Client: The target is the DNA binding HTH domain-containing protein from Solimonas sp. K1W22B-7.
Target sequence: MEQTQALEIIRSLAKGADPATGEALPAEHVCLQADVLSALSLAMEALQRAASAQKKNQGLPPSTGKPWAPDEDQALVAAFDAGSTIKQLAAAHLRTNGAVRSRLMKLGKIDPHQKP
Starting nanobody, each chain being numbered sequentially from its first residue: QVQLVESGGGSVQAGGSLRLSCAASGNISNIHAVGWFRQAPGKEREGVAALQTLLGDTYYADSVKGRFTVSLDNAKNTVYLQMNSLKPEDTALYYCAAGKRFGLGYVFKPEWYNYWGQGTQVTVSA

Predicted complex (target, then binder):
């Protein structure tokens, strides 16, 4: 489970809402009680700090994990065909080398069995 | 225990503005909801605006949406109700309330609130 998804679930519970449906929790639900709400608040703060520290400590580029839009695919392919290396493309697109290589394989520009 | 002290009530002509304040003191660490309620003569007490303290989410009665804004200053432990475009129908005794519980469908239910202020009068003349 991604930390962002876990935070969204915990935020829904702290609002008194069902994370799956968005509907109000019943009046007797444990997540509406003071001590559980306080615990959820502390958990949200800890997760937010951990997510920020982990992303920073991993040195991950800003676009890591974002989907590839058609315009970005076109720019990637054009630069690859012009001779840009995987490293250069990763820097230009703010993504990892692995993400760029994987996307070029999906787009048919490189052979999956041609691994450095 | 939590103590709540309202201020800022008064008289104003229709179309005017007032800002109510609710200063909280005591052990507020377990307060998860703050609400403003009002009671006009001959009517039942009704919820006006509420704020969830953990996330800062706000809730409004339909009769005041777009005119009233609730906010919290955590540094001062003070909740505000900004009341704009006031109408004679807004004339009431306004109460600040604080609750240990929070539930999305229960923000305007007085029985969900543990602590209450003394009330401040708002009078809006035609």
């Amino acid at each position: 489970m991604e930390q962002t998804q876990a935070l969204e679930i915990i935020r829904s519970l702290a609002k008194g809402a069902d994370p799956a449906t968005g509907e109000a929790l019943p009046a007797e639900h444990v997540c509406l009680q003071a001590d559980v709400l306080s615990a959820l608040s502390l958990a949200m703060e800890a997760l937010q700090r951990a997510a920020s520290a982990q992303k920073k400590n991993q040195g991950l580029p800003p676009s890591t994990g974002k989907p590839w839009a058609p315009d970005e695919d076109q720019a990637l392919v054009a630069a690859f065909d012009a001779g840009s290396t995987i490293k250069q493309l990763a820097a230009a697109h703010l993504r990892t080398n692995g993400a760029v290589r994987s996307r070029l394989m999906k787009l048919g520009k490189i052979d999956p069995h041609q691994k450095p | 225990q939590v103590q709540l002290v309202e201020s800022g009530g008064g008289s104003v002509q229709a179309g005017g503005s007032l800002r109510l304040s609710c200063a909280a003191s005591g052990n507020i660490s377990n307060i998860h909801a703050v609400g403003w309620f009002r009671q006009a003569p001959g009517k039942e007490r009704e919820g006006v605006a509420a704020l969830q303290t953990l996330l800062g989410d706000t809730y409004y009665a339909d009769s005041v949406k777009g005119r009233f804004t609730v906010s919290l200053d955590n540094a001062k432990n003070t909740v505000y109700l900004q009341m704009n475009s006031l109408k004679p129908e807004d004339t009431a005794l306004y109460y600040c309330a604080a609750g240990k519980r929070f539930g999305l469908g229960y923000v305007f239910k007085p029985e969900w609130y543990n602590y209450w202020g003394q009330g401040t009068q708002v009078t809006v003349s035609a």
Structures and outcomes alike are computed, not measured: a structure prediction model expects these effects, and real binding may differ.

The first candidate is p.His32Phe + p.Lys100Glu + p.Tyr106Arg. In CDR1, His32 packs against target Ala34, Leu37 and Ser38 and hydrogen-bonds to Ser38. In CDR3, Lys100 only grazes Ala34 and Leu37, while the Tyr106 side chain packs on Ala27 and hydrogen-bonds to its backbone. Do these substitutions hurt the binder's predicted binding?

Consultant: Yes, they are predicted to hurt it, so the parent sequence stays as it is. The model gives no reliable placement for the new side chains. One possible reason is that Arg106 lacks the aromatic ring that tyrosine lays on Ala27, but the three changes can't be separated.

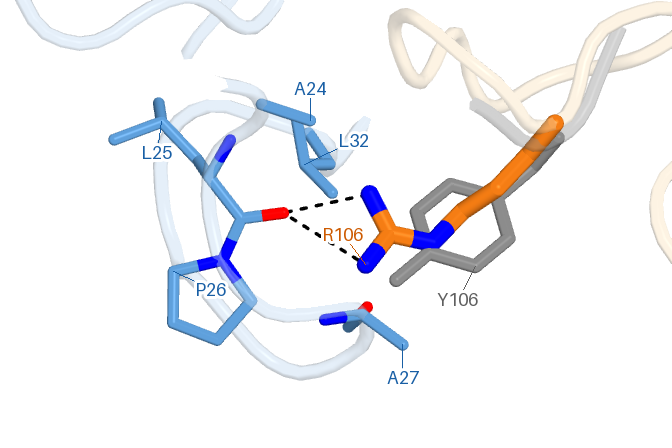
Close-up of p.Tyr106Arg, with the old side chain gray, the new one orange and target residues Ala24, Leu25, Pro26, Ala27 and Leu32 blue. Throughout, dashed lines are the polar contacts of just the one model drawn; the description keeps to bonds found in a majority of the models.

Client: Next is p.Ser29Arg + p.Leu54His + p.Tyr106Lys. Ser29 in CDR1 lightly touches target Ser38, Leu54 in CDR2 packs on the helix residues Leu37 and Ser41, and Tyr106 holds Ala27 as before. Will the target be bound less tightly?

Consultant: Yes, far less tightly by prediction, and the parent sequence is kept. The new contacts can't be read with confidence. Histidine is more polar than leucine, which may suit the greasy Leu37 poorly.

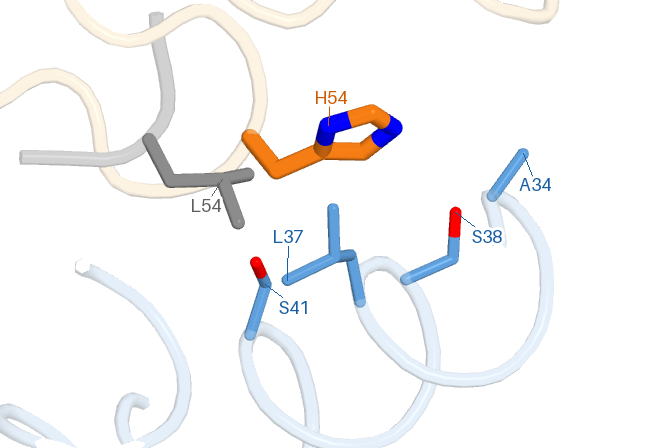
Close-up of p.Leu54His beside target residues Ala34, Leu37, Ser38 and Ser41.

Client: Take p.Asn30Gln + p.Gln52Asn + p.Lys100Met. Asn30 in CDR1 brushes target Ala34 and Ser38, the Gln52 side chain in CDR2 hydrogen-bonds to the backbone of Ala14, and Lys100 grazes Ala34 and Leu37. Had the designers chosen this candidate, would the binder be expected to hold the target more firmly?

Consultant: Yes, more firmly, and all three substitutions carry forward into the parent sequence. In the model, Gln30 hydrogen-bonds to Asp35, Asn52 keeps the Ala14 bond, and Met100 packs on Ala34. Leu55 also gains packing on Ala14, while Leu54 loses Ser41. Glutamine's extra length may be what lets residue 30 reach Asp35, though the gain belongs to the set.

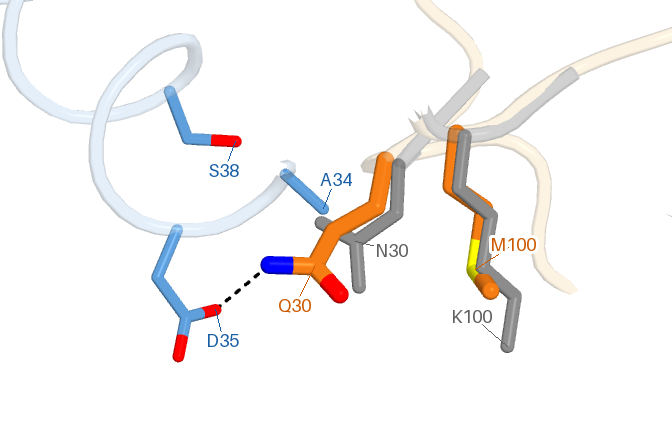
Close-up of p.Asn30Gln and p.Lys100Met with target residues Ala34, Asp35 and Ser38.

Client: On that new parent sequence, consider p.Leu54Lys + p.Asp57Asn + p.Tyr106Met. Leu54 packs on target Leu37, Asp57 in CDR2 lies loosely near Lys15, and Tyr106 still packs on and hydrogen-bonds to Ala27. Could this cost the binder some of its predicted grip?

Consultant: Yes, the grip is expected to loosen greatly, so the parent sequence is unchanged. No dependable new contacts emerge. Lys54 would put a charge where a hydrophobic side chain met Leu37, a plausible but unisolated cause.

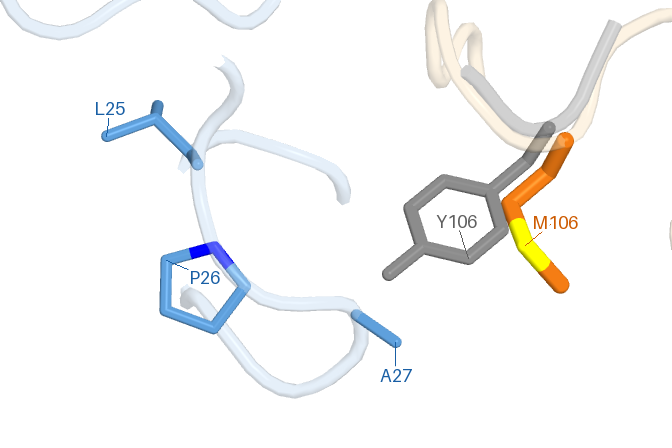
Close-up of p.Tyr106Met, laid onto the earlier design's pose, near target residues Leu25, Pro26 and Ala27.

Client: What about p.Gln30Ser + p.Leu54Val + p.Trp112Tyr? Gln30 hydrogen-bonds to target Asp35, Leu54 packs on Leu37, and Trp112 in CDR3 packs on Ala27 and Leu32. Is this candidate likely to be harmful to binding?

Consultant: Yes, it is predicted to be very harmful, and none of it is adopted. The model can't settle the new side chains. Tyrosine's hydroxyl may bring unwelcome polarity beside Ala27 and Leu32, but any of the three could be responsible.

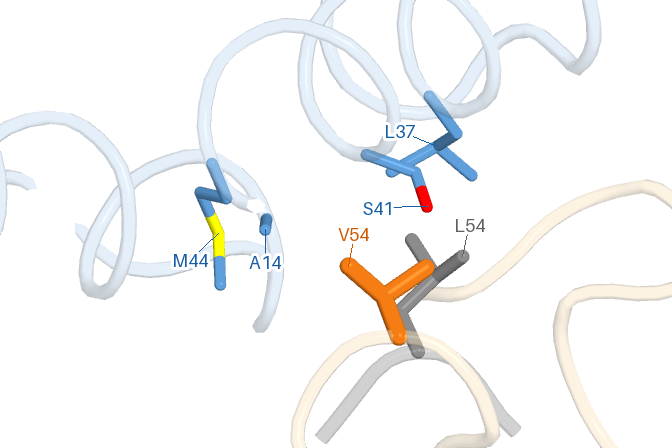
Close-up of p.Leu54Val with target residues Ala14, Leu37, Ser41 and Met44.

Client: Now p.Asn52Gln + p.Leu54Met + p.Arg101Glu. Asn52 hydrogen-bonds to the backbone of target Ala14, Leu54 packs on Leu37, and Arg101 in CDR3 packs on the loop residue Gln33. Do these changes hurt predicted binding?

Consultant: Yes, badly, so the parent sequence stands. The new contacts are too uncertain to interpret. Gln52 merely restores the starting residue; the more drastic change is at 101, where a positive charge becomes negative, and that may be the trouble.

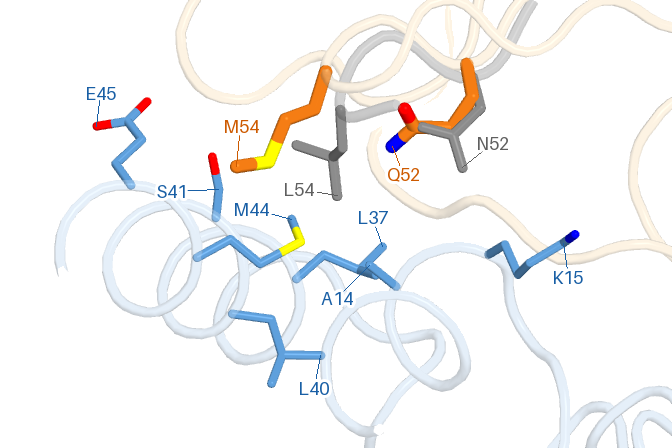
Close-up of p.Leu54Met and p.Asn52Gln, laid onto the earlier design's pose, with target residues including Ala14, Lys15, Leu37, Ser41 and Met44.

Client: Then p.Asn52His + p.Leu55Tyr + p.Tyr106Ser. Asn52 holds the Ala14 backbone, Leu55 in CDR2 packs on target helix residues Ala14, Lys15 and Met44, and Tyr106 holds Ala27. Will the target be bound less tightly?

Consultant: Yes, much less tightly in the prediction, and nothing carries over. No trustworthy replacement contacts appear. Serine is probably too small to cover Ala27 as tyrosine does, though the other two changes may share the blame.

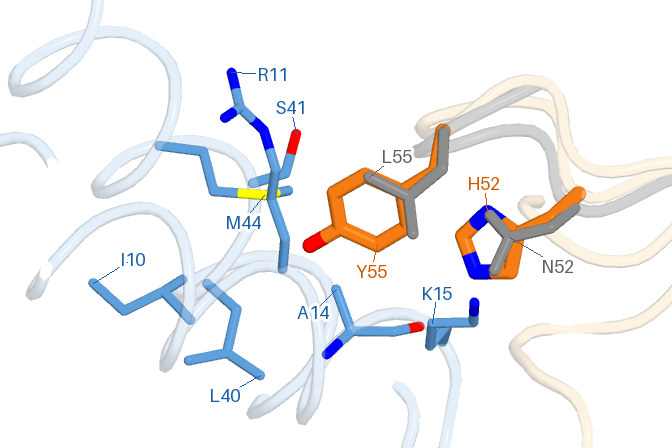
Close-up of p.Leu55Tyr and p.Asn52His, laid onto the earlier design's pose, with target residues including Arg11, Ala14, Lys15, Ser41 and Met44.

Client: Consider p.Asn52Ser + p.Leu54Val + p.Trp112Phe. The old residues touch the target's Ala14 backbone, Leu37, and the Ala27 and Leu32 pair, respectively. Would this candidate be expected to hold the target more firmly?

Consultant: Yes, more firmly, and the parent sequence now takes on Ser52, Val54 and Phe112. Ser52 makes no steady contact, Val54 moves its packing to Ser41, and Phe112 keeps both Ala27 and Leu32. Elsewhere, Leu104 packs on Lys15 and forms a backbone-to-backbone hydrogen bond with it, and Tyr106 adds a bond to the Leu25 backbone; His32 loses its packing on Ser38. Phenylalanine stays aromatic with less bulk than tryptophan, which may let CDR3 settle better.

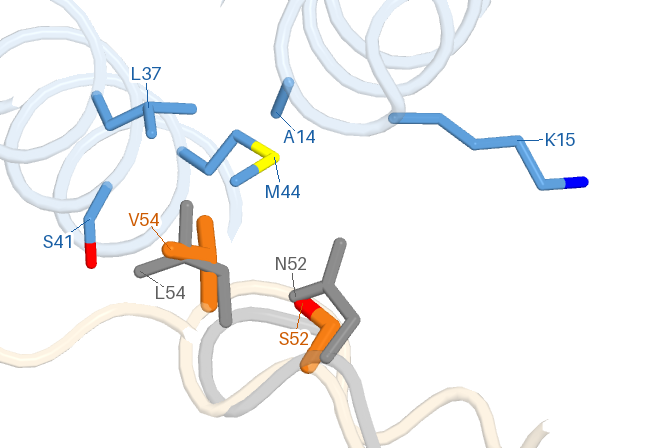
Close-up of p.Leu54Val and p.Asn52Ser with target residues Ala14, Lys15, Leu37, Ser41 and Met44.

Client: From there, p.His32Leu + p.Val54Leu + p.Gly103Asp. His32 packs on target Ala34 and Leu37 and hydrogen-bonds to Ser38, Val54 packs on Ser41, and Gly103 in CDR3 sits lightly against Lys15, Gly16 and Leu32. Could this cost the binder some of its grip?

Consultant: Yes, the predicted grip loosens severely, and the parent sequence remains. The new positions are unresolved. Leu54 served in earlier parents, so a likelier suspect is Asp103, which adds a bulkier side chain where glycine has none.

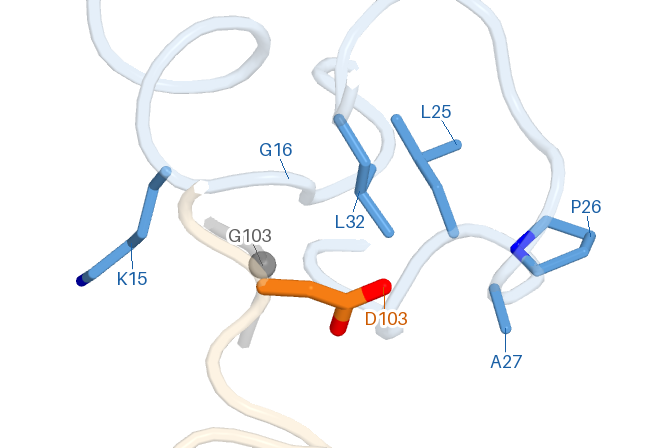
Close-up of p.Gly103Asp, laid onto the earlier design's pose, with target residues Lys15, Gly16, Leu25, Pro26, Ala27 and Leu32.

Client: Next, p.His32Val + p.Val54Ile + p.Met100Lys. His32 and Val54 touch the target as just described, and Met100 now only grazes Ala34 and Leu37. Is this likely to be harmful?

Consultant: No, it is predicted to be roughly neutral, so the parent sequence is retained. Val32 keeps Ala34 and Leu37 but gives up the Ser38 hydrogen bond. Ile54 packs on Leu37 as well as Ser41, Lys100 forms a backbone-to-backbone bond with Ala34, and Gln30 packs there too, while Leu104 loses its packing on Lys15. Gains and losses may simply offset.

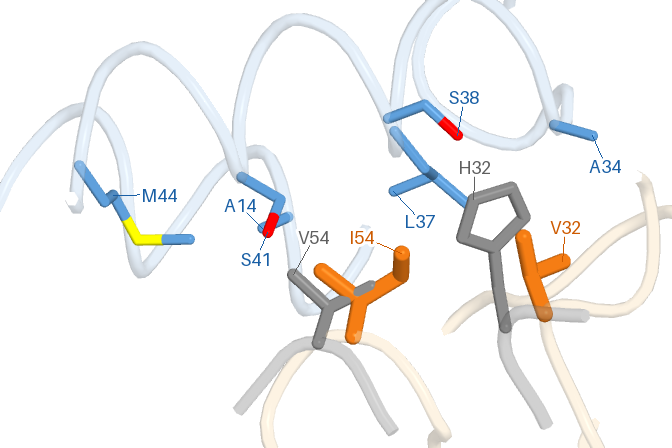
Close-up of p.Val54Ile and p.His32Val with target residues including Ala34, Leu37, Ser38 and Ser41.

Client: And p.His32Val + p.Arg101Gln + p.Tyr106Phe? Besides the His32 contacts, Arg101 packs on target Leu32 and Gln33, and Tyr106 packs on Pro26, Ala27 and Leu32 while hydrogen-bonding to the backbones of Leu25 and Ala27. Does this hurt predicted binding?

Consultant: Yes, severely, and the parent sequence holds. Val32 again keeps Ala34 and Leu37, Gln101 retains only Gln33, and Phe106 keeps its packing but not its hydrogen bonds. Val54 gains Leu37, yet Leu104 loses packing on Lys15 and Phe112 on Leu32. The missing hydroxyl at 106 is a likely contributor, alongside the change at 101.

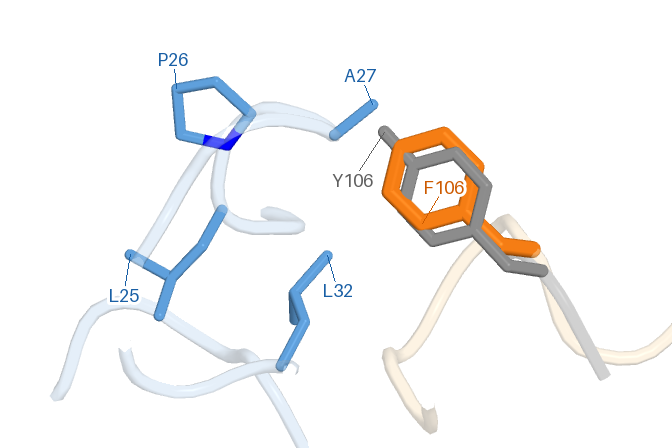
Close-up of p.Tyr106Phe with target residues Leu25, Pro26, Ala27 and Leu32.

Client: Try p.His32Phe + p.Val54Tyr + p.Leu55Tyr. His32 and Val54 are unchanged in their roles, and Leu55 packs on target Arg11, Ala14, Lys15 and Met44. Will the target be bound less tightly?

Consultant: Yes, far less tightly, according to the model, and no substitution is kept. The new contacts are not dependable. Tyrosine is bulkier than valine or leucine, so crowding against the helices is a reasonable guess.

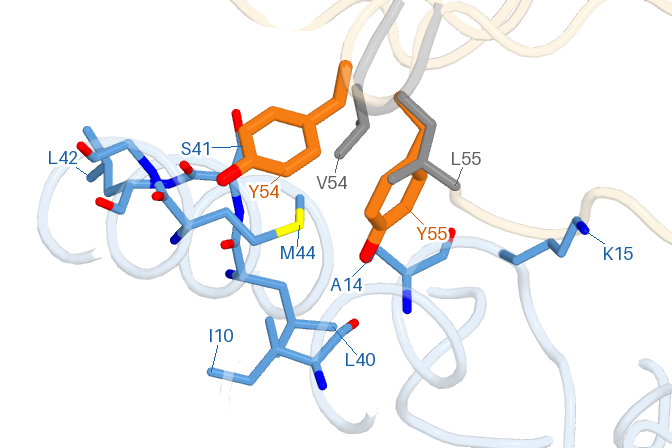
Close-up of p.Leu55Tyr and p.Val54Tyr, laid onto the earlier design's pose, with target residues including Ala14, Lys15, Ser41 and Met44.

Client: In CDR3, p.Phe102Tyr + p.Gly103Ile + p.Leu104Pro. Phe102 packs on target Lys15 and its backbone bonds to that of Leu32, Gly103 lies lightly by Lys15, Gly16 and Leu32, and Leu104 packs on and backbone-bonds to Lys15. Would the binder be expected to hold on more firmly?

Consultant: No, much less firmly, and the parent sequence persists. The rearranged loop can't be placed reliably. Proline restricts the backbone, which may disrupt the Leu104 bond to Lys15, but the neighboring changes cloud the matter.

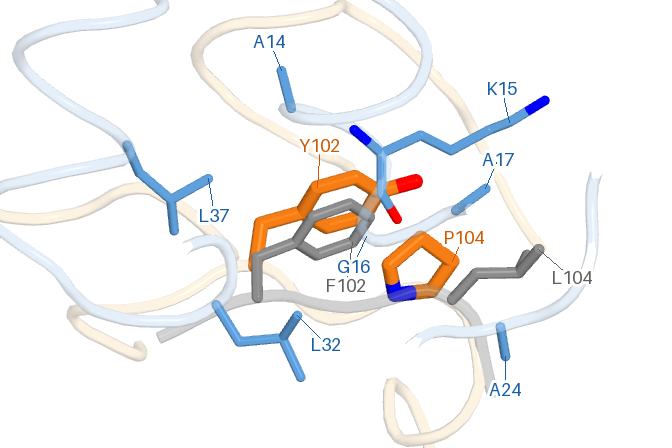
Close-up of p.Leu104Pro and p.Phe102Tyr, laid onto the earlier design's pose, with target residues including Lys15, Gly16 and Leu32.

Client: Then p.Leu104Pro + p.Tyr106Trp + p.Phe112Ser. Leu104 and Tyr106 make the contacts already given, and Phe112 packs on target Ala27 and Leu32. Could this cost the binder some grip?

Consultant: Yes, a great deal of it by prediction, so nothing changes in the parent sequence. No clear contacts replace the old ones. Small, polar Ser112 probably can't fill in for an aromatic ring, though all three sites are suspects.

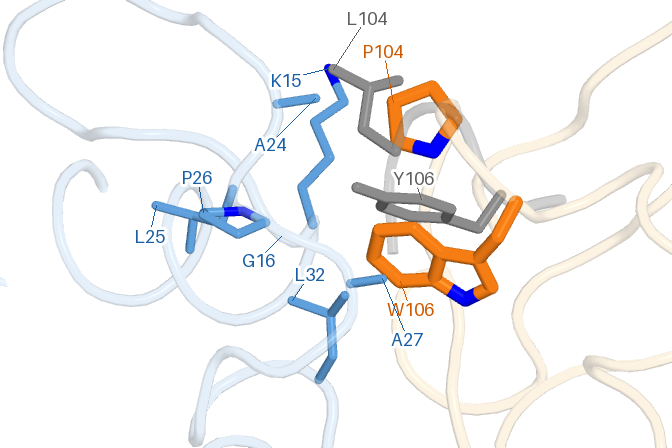
Close-up of p.Tyr106Trp and p.Leu104Pro, laid onto the earlier design's pose, with target residues including Lys15, Leu25, Pro26, Ala27 and Leu32.

Client: Next, p.Gln30Gly + p.Arg101Phe + p.Gly103Phe. Gln30 now brushes target Ala34, Asp35 and Ser38, Arg101 packs on Leu32 and Gln33, and Gly103 has its usual light contacts. Is this likely to be harmful?

Consultant: Yes, very harmful in the model's view, and the parent sequence stays. The new side chains have no reliable placement. Phe103 may be too bulky for the glycine's place, but no single change is isolated.

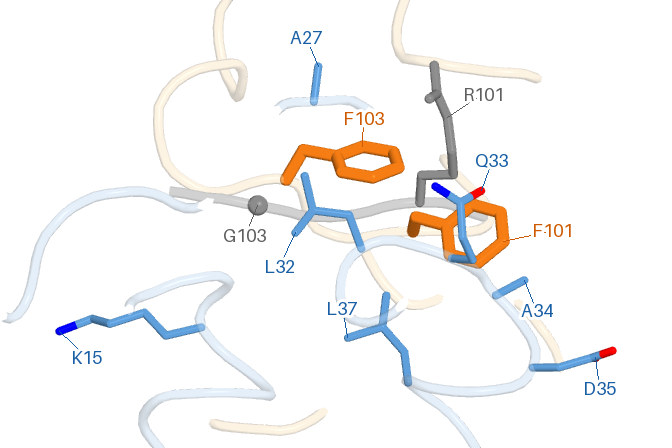
Close-up of p.Arg101Phe and p.Gly103Phe, laid onto the earlier design's pose, with target residues including Lys15, Leu32, Gln33 and Ala34.

Client: Finally, p.Ser29Asp + p.Asp57Phe + p.Tyr106Phe. Ser29 lightly touches target Ser38, Asp57 sits loosely near Lys15, and Tyr106 spans Leu25 to Leu32 as before. Does this hurt predicted binding?

Consultant: Yes, very badly, and it is not adopted. The contacts are again unreadable. Phenylalanine can't supply tyrosine's side-chain hydrogen bonds, which may matter here, together with the lost charge at 57.

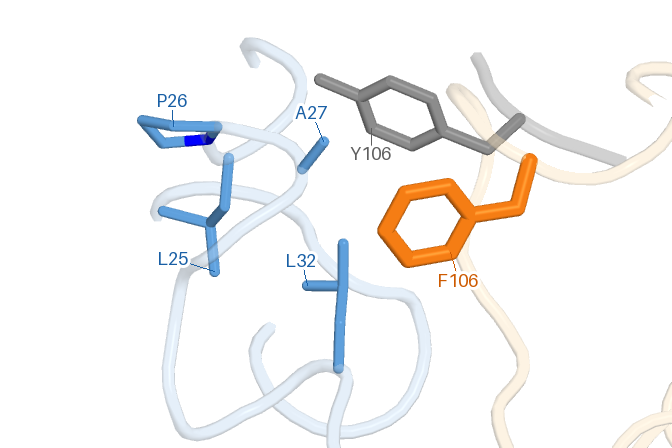
Close-up of p.Tyr106Phe, laid onto the earlier design's pose, with target residues Leu25, Pro26, Ala27 and Leu32.

Client: Which design comes out on top?

Consultant: The one carrying p.Asn30Gln + p.Gln52Ser + p.Leu54Val + p.Lys100Met + p.Trp112Phe. It is predicted to bind far better than the start, with moderate confidence in its interface.
Final binder sequence: QVQLVESGGGSVQAGGSLRLSCAASGNISQIHAVGWFRQAPGKEREGVAALSTVLGDTYYADSVKGRFTVSLDNAKNTVYLQMNSLKPEDTALYYCAAGMRFGLGYVFKPEFYNYWGQGTQVTVSA

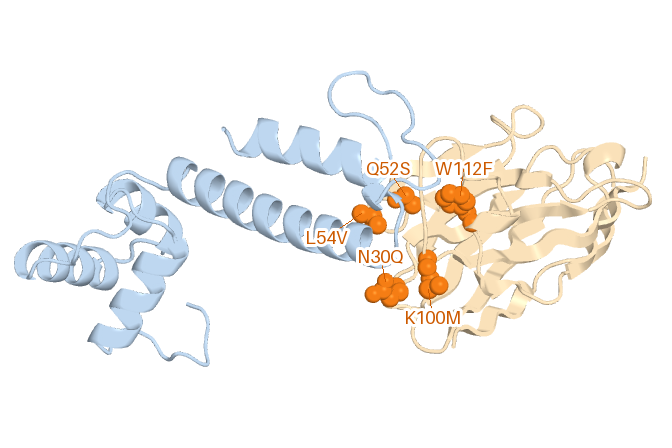
The whole final complex, with the target pale blue, the binder pale orange and the side chains that differ from the start shown as orange spheres.

Client: What does this target want from a binder?

Consultant: The predictions favor an aromatic, hydrogen-bonding Tyr106 over the target's Leu25 to Ala27 loop; every replacement tried there accompanies a loss. They favor Phe112 beside it, with serine and tyrosine best avoided. Around Lys15, they favor keeping Phe102, the small Gly103 and Leu104, without proline at 104. Arg101 also looks worth keeping.

Against the helices, Leu55 suits Ala14, Lys15 and Met44, and tyrosine there looks risky. Position 54 accepts valine, isoleucine or leucine, while charged, polar or bulky aromatic side chains fare poorly. Position 32 seems to tolerate histidine or valine, position 100 methionine or lysine, and position 52 several small or polar residues. Gln30 and Asp57 are sensible to keep, on thinner evidence. Since substitutions always came in threes, each of these preferences is a lead, not a proven rule.